# Tuning a nanobody against a bacterial carboxypeptidase regulatory-like domain

The starting design is a nanobody that sits across two patches of its target, a bacterial carboxypeptidase regulatory-like domain-containing protein. The structures and binding effects described here are all model predictions, so experiments might show something different.

Target sequence: MNKLLFAVVFASFLASACSSGGPVNYPVAGEVILDGKPVGNKDDAVIRFETTDNKGNTSESFVVEGKYLVKLTEGNYKVSLTWSKKTGKILKTKIAGPGQESEEIIQMIPVKYGAQSTLKRDISAKNLRHDFDLKSK

Starting nanobody: QVQLVETGGGLVQPGGSLKLSCAASGSTFKIDKSGWYRQAPGKQRELVATMSRYGLIKSEDSVKGRFTISRDNAKNTVYLQMNSLKPEDTAVYYCNAVFEGTRWILYWGQGTQVTVSS

Backbone model:
Amino acid sequence: MNKLLFAVVFASFLASACSSGGPVNYPVAGEVILDGKPVGNKDDAVIRFETTDNKGNTSESFVVEGKYLVKLTEGNYKVSLTWSKKTGKILKTKIAGPGQESEEIIQMIPVKYGAQSTLKRDISAKNLRHDFDLKSK
Amino acid sequence: QVQLVETGGGLVQPGGSLKLSCAASGSTFKIDKSGWYRQAPGKQRELVATMSRYGLIKSEDSVKGRFTISRDNAKNTVYLQMNSLKPEDTAVYYCNAVFEGTRWILYWGQGTQVTVSS
């Protein structure tokens, strides 16, 4: 069990963040599962953190095999996810011009965690691991 | 109808540069996600680089530091700047995009040939 690696990472991050006098960024990480399966492959899933104030600040990370890492300041965030999969179906609505194609994709993330997300998380130096166990129903 | 048109391909020497453009027309919606893919003869189409609506980029390791994806939202155009080109970069390059109003549709361009040879 590699307990020492985590301690070194946190210490280094905190020391570096304090040198500038601006807001401290923390490494926030966790797992995202949908119906028991890890979310995301190479480039098809994104987790998005948006501050809940009216300033609209947004930070994003890919989710790869259920894992993400994003740098955030402390505060309250709305969290949303996308996970887009190709169905393999070629759509008949052809674009003008030869050889062009379109294909169907579906959003794997239920709308309540995506476009209409109500997920919220409070980020602080004492709570940098945030997991999401999602259900499609 | 939405149309994606790639331009900027061609024949280039090893070490050279090309800039590919992918212009979208026929849509009143902003590009949501876009990307560049390539297919060499006898191989499957593979990811080169993608960009989210907010600029989050994923690039394949073999092109990191050499290829840069970018976007001009006012022109609905996606770019791929390719530097330090190698013979193994020879392929047909395709752009794709998803638009905000039609997120169930992934559009592909026709492709543009890039050939790197001495």

Numbering runs sequentially along each chain and follows no antibody scheme. At one patch, the nanobody's CDR3 loop lies alongside a target strand, with Trp104 and Leu106 making backbone hydrogen bonds to the target's Ile105 and Glu103. Framework residue Trp108 extends the pairing to the target's Glu101.

At the other patch, CDR2 covers the target's Arg48, Glu60, Ser61 and Phe62, while the binder's Lys33, Tyr37, Leu47 and Lys58 gather around Asp43 in a target loop. Each mutant is built on, and compared with, the best design so far, called the template.

## Phenylalanine 29 to glycine

Phe29, in the binder's CDR1, has no steady contact with the target. Removing its side chain has a positive predicted effect, and the mutant becomes the template. Gly29 makes no lasting contact either, so the interface does not explain the gain, though glycine may let the loop settle differently.

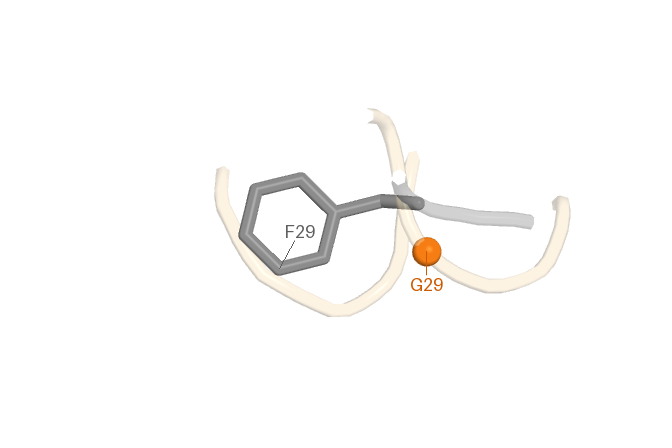
Phenylalanine 29 to glycine, with the old residue gray and the new one orange; target residues, blue in close-ups, are too distant to appear here. The close-ups each come from a single predicted structure, whose polar contacts are dashed; some don't hold up in repeat predictions, and the text doesn't count them.

## Arginine 103 to lysine

Arg103 in CDR3 only grazes the target's Ile105, and lysine keeps its charge. The predicted effect is negative, so arginine stays. Lys103 grazes the same residue, leaving no clear explanation in the contacts.

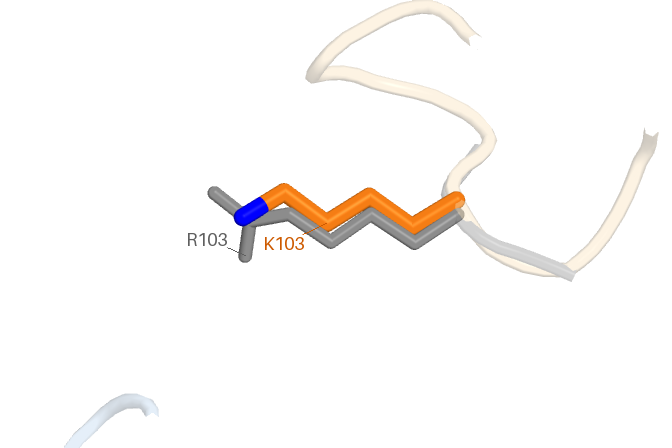
Arginine 103 to lysine, with no target residue near enough to draw.

## Isoleucine 57 to tryptophan and valine 98 to isoleucine

Ile57 in CDR2 brushes the target's Phe62, while Val98 in CDR3 rests against the target's Ile105. Together the mutations have a positive predicted effect, and both enter the template.

Each new residue keeps its predecessor's contact. Elsewhere, the binder's Thr50 now meets the target's Asp43, the Tyr54 backbone hydrogen-bonds to the target's Glu60, and Lys58 bonds to the target's backbone at Lys42. The larger side chains may seat CDR2 better, but neither can be credited alone.

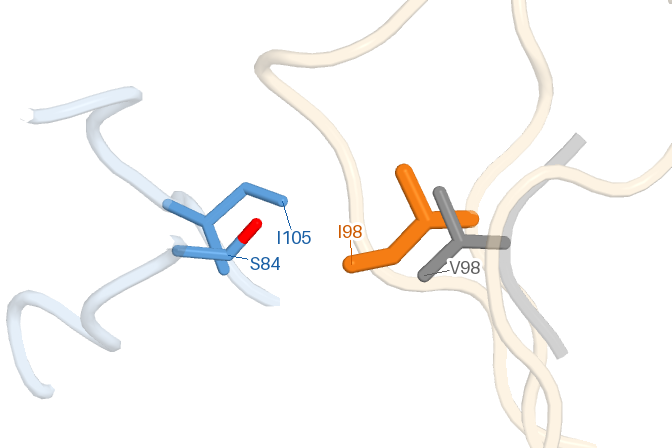
Valine 98 to isoleucine, beside the target's Ser84 and Ile105.

## Tryptophan 57 to arginine and arginine 103 to lysine

The binder's Trp57 lightly touches the target's Phe62. In this template, Arg103 lies against the target's Gln107 and hydrogen-bonds to it through the backbone. The pair's predicted effect is negative, and neither mutation is kept.

Arg57 still brushes Phe62, but Lys103 leaves Gln107 and only grazes the target's Ile105. Some packing against the target's Asp43, Ile95 and Glu101 also goes. Lysine was already unfavorable alone, so Arg57's share is unclear.

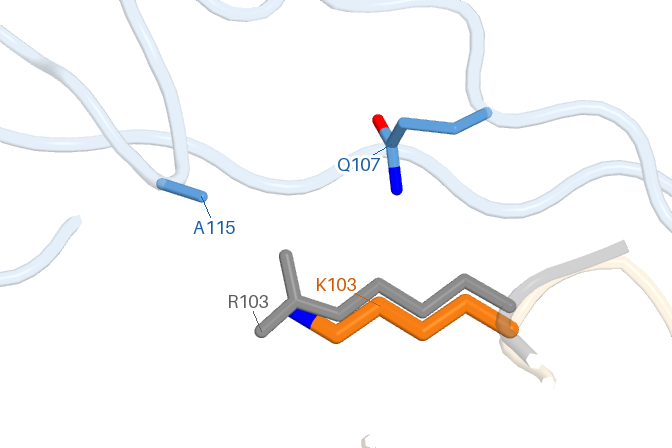
Arginine 103 to lysine, with the target's Gln107 and Ala115.

## Serine 52 to asparagine and leucine 106 to lysine

Ser52 in CDR2 hydrogen-bonds to the target's Glu60. Leu106 in CDR3 pairs with the target's backbone at Glu103 and leans on that residue and Lys86. The predicted effect is strongly negative, and the template stands.

No reliable bound arrangement emerges. A lysine near the target's Lys86 could be repelled, and asparagine may not fit serine's space, but the two effects cannot be separated.

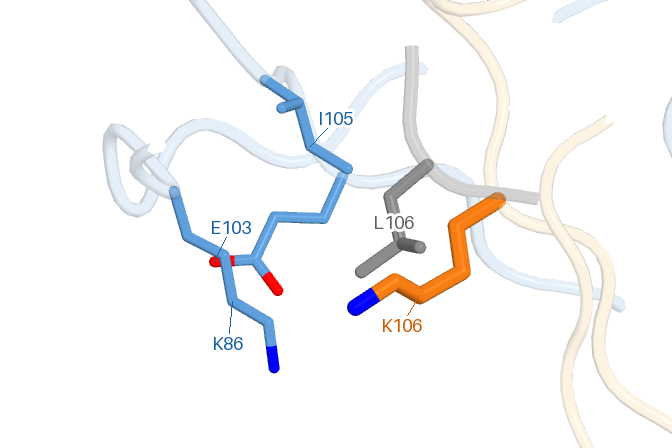
Leucine 106 to lysine, with the target's Lys86, Glu103 and Ile105.

## Leucine 106 to tyrosine

Here the binder's Leu106 changes alone, offering an aromatic ring to its target neighbors Lys86 and Glu103. The predicted effect is negative, so leucine remains.

Tyr106 preserves those contacts and the backbone bond, and also reaches the target's Ile105, while the binder's Gln1 picks up the target's Ile95. The contacts do not account for the loss, a reminder that touching more of the target need not mean fitting it better.

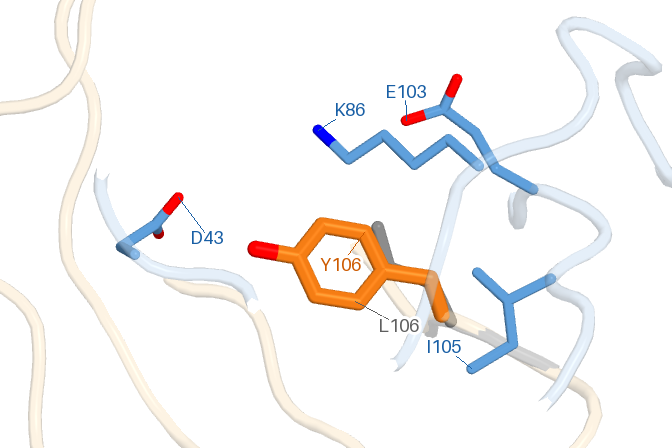
Leucine 106 to tyrosine, among the target's Asp43, Lys86, Glu103 and Ile105.

## Serine 52 to histidine and leucine 56 to tyrosine

Both positions are in CDR2, where Ser52 bonds to the target's Glu60 and Leu56 lies across the target's Glu60, Ser61 and Phe62. Enlarging both has a negative predicted effect, and the mutant is set aside.

Tyr56 covers the same residues. His52 trades the Glu60 bond for one to the target's Asp43 backbone and presses against its Asp44, Val46 and Phe62. The binder's Tyr54 loses its backbone bond to Glu60 and its contact with the target's Thr58, suggesting that the added bulk shifts the loop.

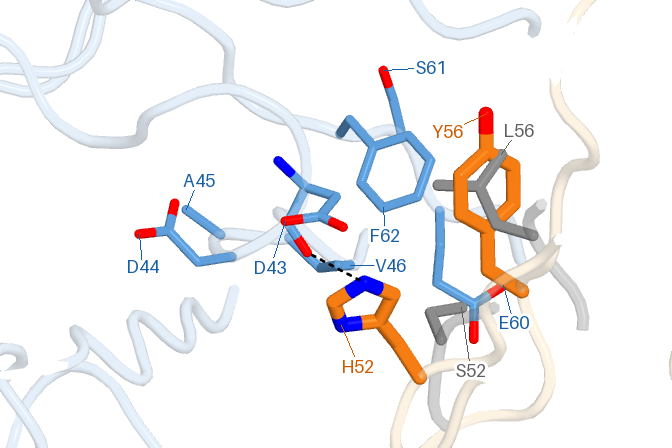
Serine 52 to histidine and leucine 56 to tyrosine, with target residues including Asp43, Val46, Glu60 and Phe62.

## Aspartate 32 to phenylalanine

Asp32 in CDR1 makes only glancing contact with the target's Arg48 and Thr82. The predicted effect of phenylalanine is positive, and it joins the template.

The ring settles against Thr82. Next door, the binder's Lys33 exchanges its bond to the target's Asp43 backbone for packing and a salt bridge with that residue. In the framework, Arg45 gains a hydrogen bond to the target's Gly99, while Leu4 loses one to the target's Gln100. Phenylalanine probably covers surface that aspartate left open, and it may help position Lys33.

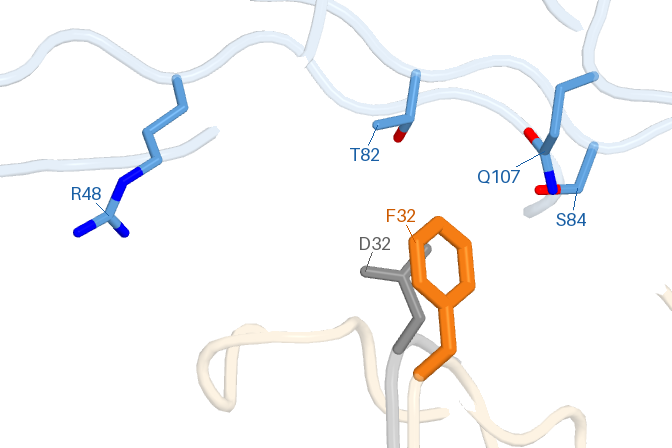
Aspartate 32 to phenylalanine, with the target's Arg48, Thr82, Ser84 and Gln107.

## Glycine 55 to aspartate and tryptophan 104 to proline

Gly55 in CDR2 just reaches the target's Glu60. Trp104 in CDR3 pairs with the target's Ile105 backbone and covers that residue and Gln107. This mutant has a strongly negative predicted effect and is dropped.

Pro104 keeps the backbone bond and the Ile105 contact but loses Gln107, Asp55 finds no steady partner, and several framework contacts rearrange. Losing the broad ring could be costly, as could placing an acid near Glu60.

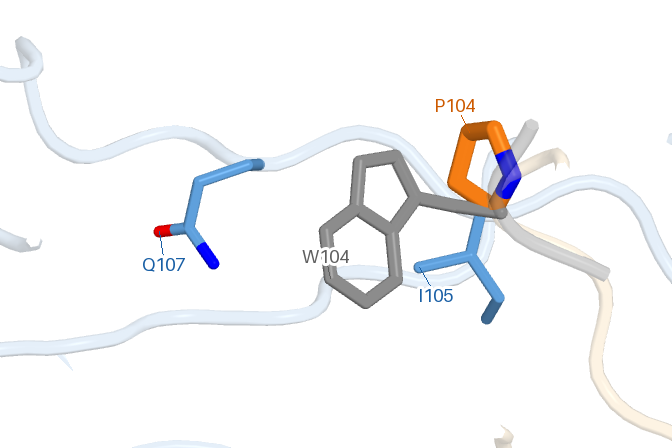
Tryptophan 104 to proline, beside the target's Ile105 and Gln107.

## Leucine 56 to valine

The binder's Leu56 now spans the target's Val46, Glu60, Ser61 and Phe62, and its backbone bonds to Glu60. Shortening it has a strongly negative predicted effect, so the template keeps leucine.

Val56 reaches only Glu60 and Phe62 and lacks the backbone bond. The binder's Thr50 also loses a hydrogen bond to the target's Asp43. Valine is similarly hydrophobic but appears too short to cover this surface.

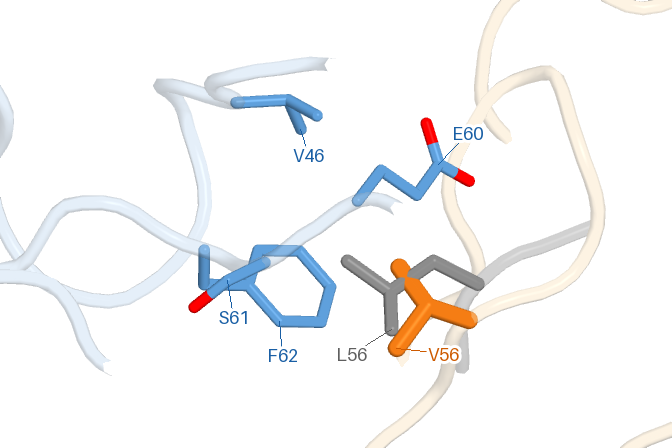
Leucine 56 to valine, with the target's Val46, Glu60, Ser61 and Phe62.

## Tryptophan 57 to threonine and leucine 106 to proline

The binder's Trp57 skims the target's Phe62, while Leu106 sits against the target's Glu103 and Ile105, backbone-bonded to the former. The predicted effect is strongly negative, and neither mutation carries forward.

The mutant cannot be placed on the target with confidence. Proline lacks a backbone NH and fits poorly in strands, so it plausibly disrupts the pairing, although Thr57 may contribute.

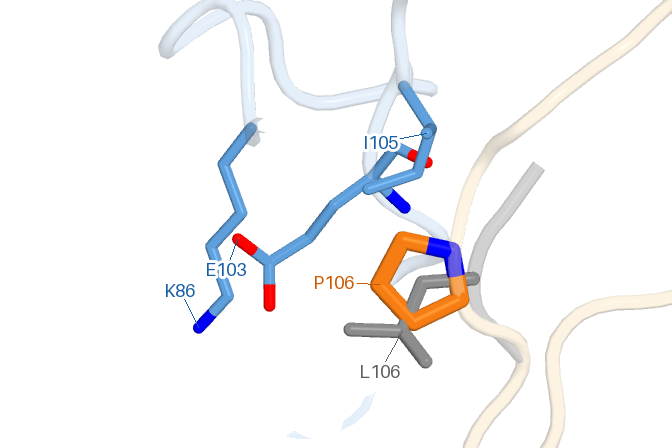
Leucine 106 to proline, overlaid on the template's pose, with the target's Lys86, Glu103 and Ile105.

## Phenylalanine 32 to tyrosine and leucine 106 to histidine

This mutant adds polarity at two binder positions: Phe32, which rests on the target's Thr82, and Leu106, which meets the target's Glu103 and Ile105. Its predicted effect is strongly negative, leaving the template unchanged.

The modelled complex is too uncertain to show new contacts. Burying polar groups without partners could be costly at either site.

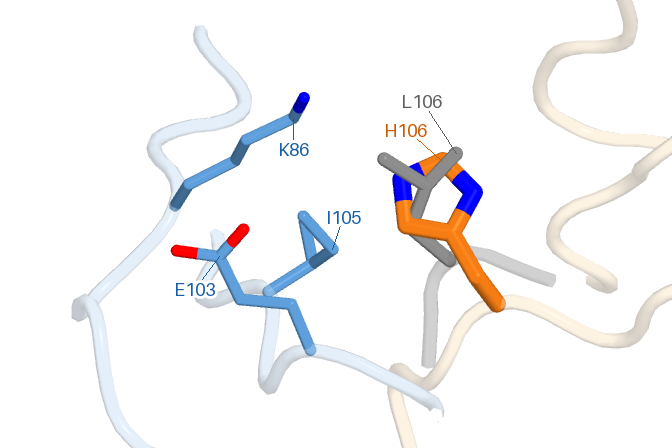
Leucine 106 to histidine, with the target's Lys86, Glu103 and Ile105.

## Lysine 33 to asparagine

Lys33 in CDR1 lies against the target's Asp43 and forms a salt bridge with it. With asparagine, the predicted effect is strongly negative, so lysine stays.

Asn33 hardly reaches Asp43. The binder's Thr50 loses its hydrogen bond there too, and Ser52 and Leu56 lose theirs to the target's Glu60. The long, charged side chain seems to help hold CDR2 in place as well.

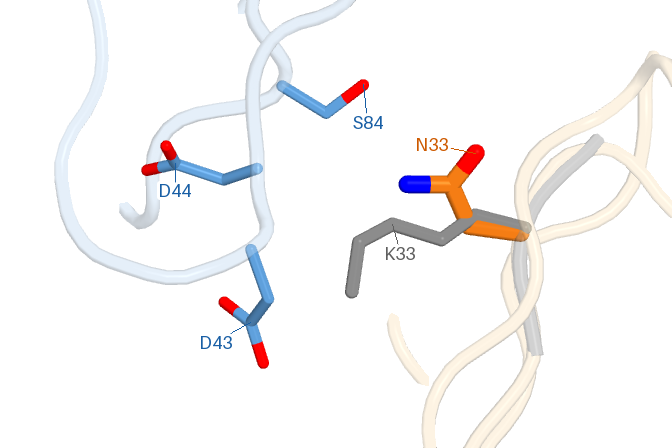
Lysine 33 to asparagine, with the target's Asp43, Asp44 and Ser84.

## Serine 52 to threonine

The binder's Ser52 hydrogen-bonds to the target's Glu60, and threonine keeps the hydroxyl while adding a methyl group. The predicted effect is negative, and serine is retained.

Thr52 still bonds to Glu60, but contacts shift elsewhere. For example, the binder's Phe32 gains the target's Val46, while Lys33 stops packing against the target's Asp43 and gains a bond to its backbone. Even one methyl may crowd this spot.

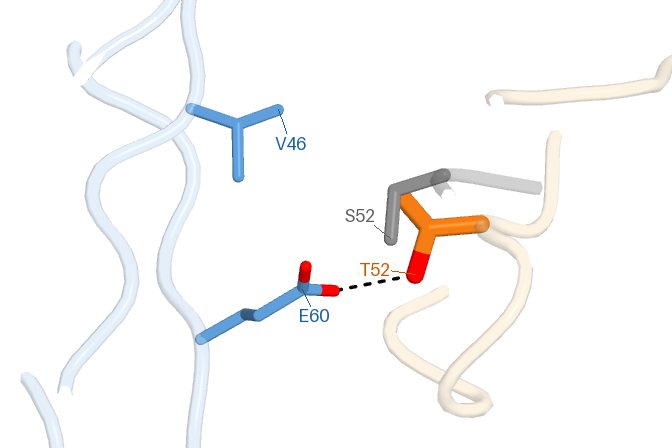
Serine 52 to threonine, beside the target's Val46 and Glu60.

## Tyrosine 54 to phenylalanine

Tyr54 in CDR2 rests on the target's Arg48 and Glu60. Removing its hydroxyl has a roughly neutral predicted effect, and the template keeps tyrosine. Phe54 touches the same pair, although the binder's Leu56 loses its backbone bond to Glu60. The ring probably does most of the work.

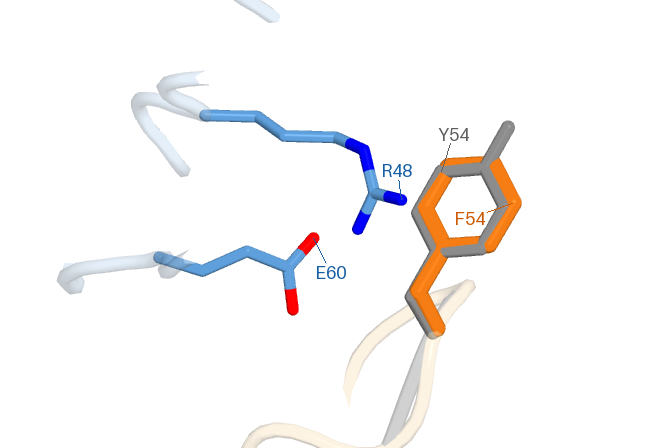
Tyrosine 54 to phenylalanine, with the target's Arg48 and Glu60.

## Lysine 33 to phenylalanine

This mutation puts a large, uncharged ring where the binder's Lys33 bridges to the target's Asp43. The predicted effect is strongly negative, and the mutant is discarded. It has no dependable bound structure, but together with asparagine, it suggests that this position needs charge and that bulk is no substitute.

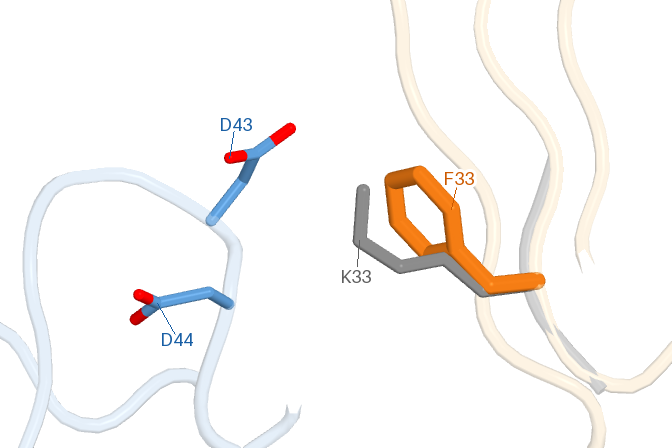
Lysine 33 to phenylalanine, overlaid on the template's pose, with the target's Asp43 and Asp44.

## Lysine 33 to alanine and tyrosine 54 to leucine

The binder's Lys33 pairs with the target's Asp43, and Tyr54 covers the target's Arg48 and Glu60. Replacing both has a strongly negative predicted effect, so the template holds.

The nanobody's placement is again uncertain. Losing the salt bridge could be enough, given the other Lys33 mutants, so this says little about Leu54.

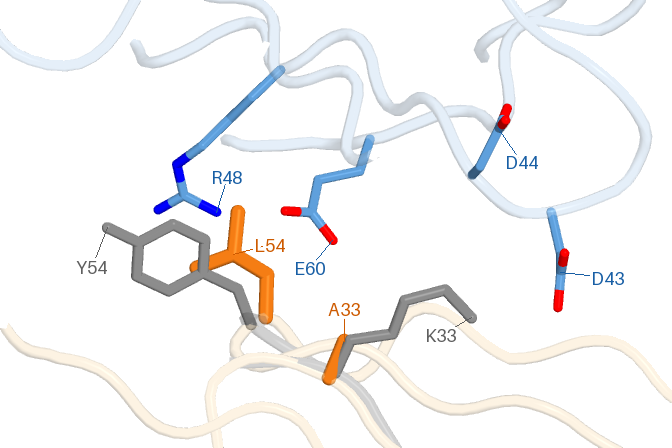
Lysine 33 to alanine and tyrosine 54 to leucine, overlaid on the template's pose, with the target's Asp43, Asp44, Arg48 and Glu60.

## The final design

The best design combines phenylalanine 29 to glycine, aspartate 32 to phenylalanine, isoleucine 57 to tryptophan and valine 98 to isoleucine. Relative to the start, the predicted effect is strongly positive, and the interface is modelled with confidence.

Final nanobody: QVQLVETGGGLVQPGGSLKLSCAASGSTGKIFKSGWYRQAPGKQRELVATMSRYGLWKSEDSVKGRFTISRDNAKNTVYLQMNSLKPEDTAVYYCNAIFEGTRWILYWGQGTQVTVSS

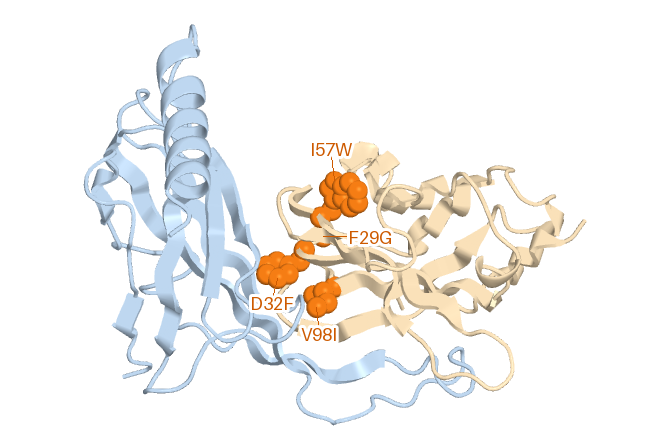
The final complex, with the target pale blue, the binder pale orange and the side chains that differ from the start as orange spheres.

## What this target wants from a binder

Around the target's Asp43 and Glu60, the predictions favor a positively charged lysine at binder position 33 and a small, hydrogen-bonding serine at 52. Packing surrounds these polar contacts, with phenylalanine at 32 on the target's Thr82, either tyrosine or phenylalanine at 54, and leucine at 56 to reach across the target's Val46 and Phe62.

Along the target strand from Glu103 to Gln107, they favor backbone pairing by CDR3, with arginine over lysine at binder position 103 and leucine at 106. Trp104 also looks worth keeping, though it changes only alongside another mutation. Likewise, the binder's Trp57 and Ile98 are supported only as a pair, and Gly29 helps without steady contact.

The predictions argue against removing the charge at 33, enlarging 52, shortening 56 or placing tyrosine at 106. Lysine, histidine and proline at 106 also look risky, although that evidence comes entirely from double mutants.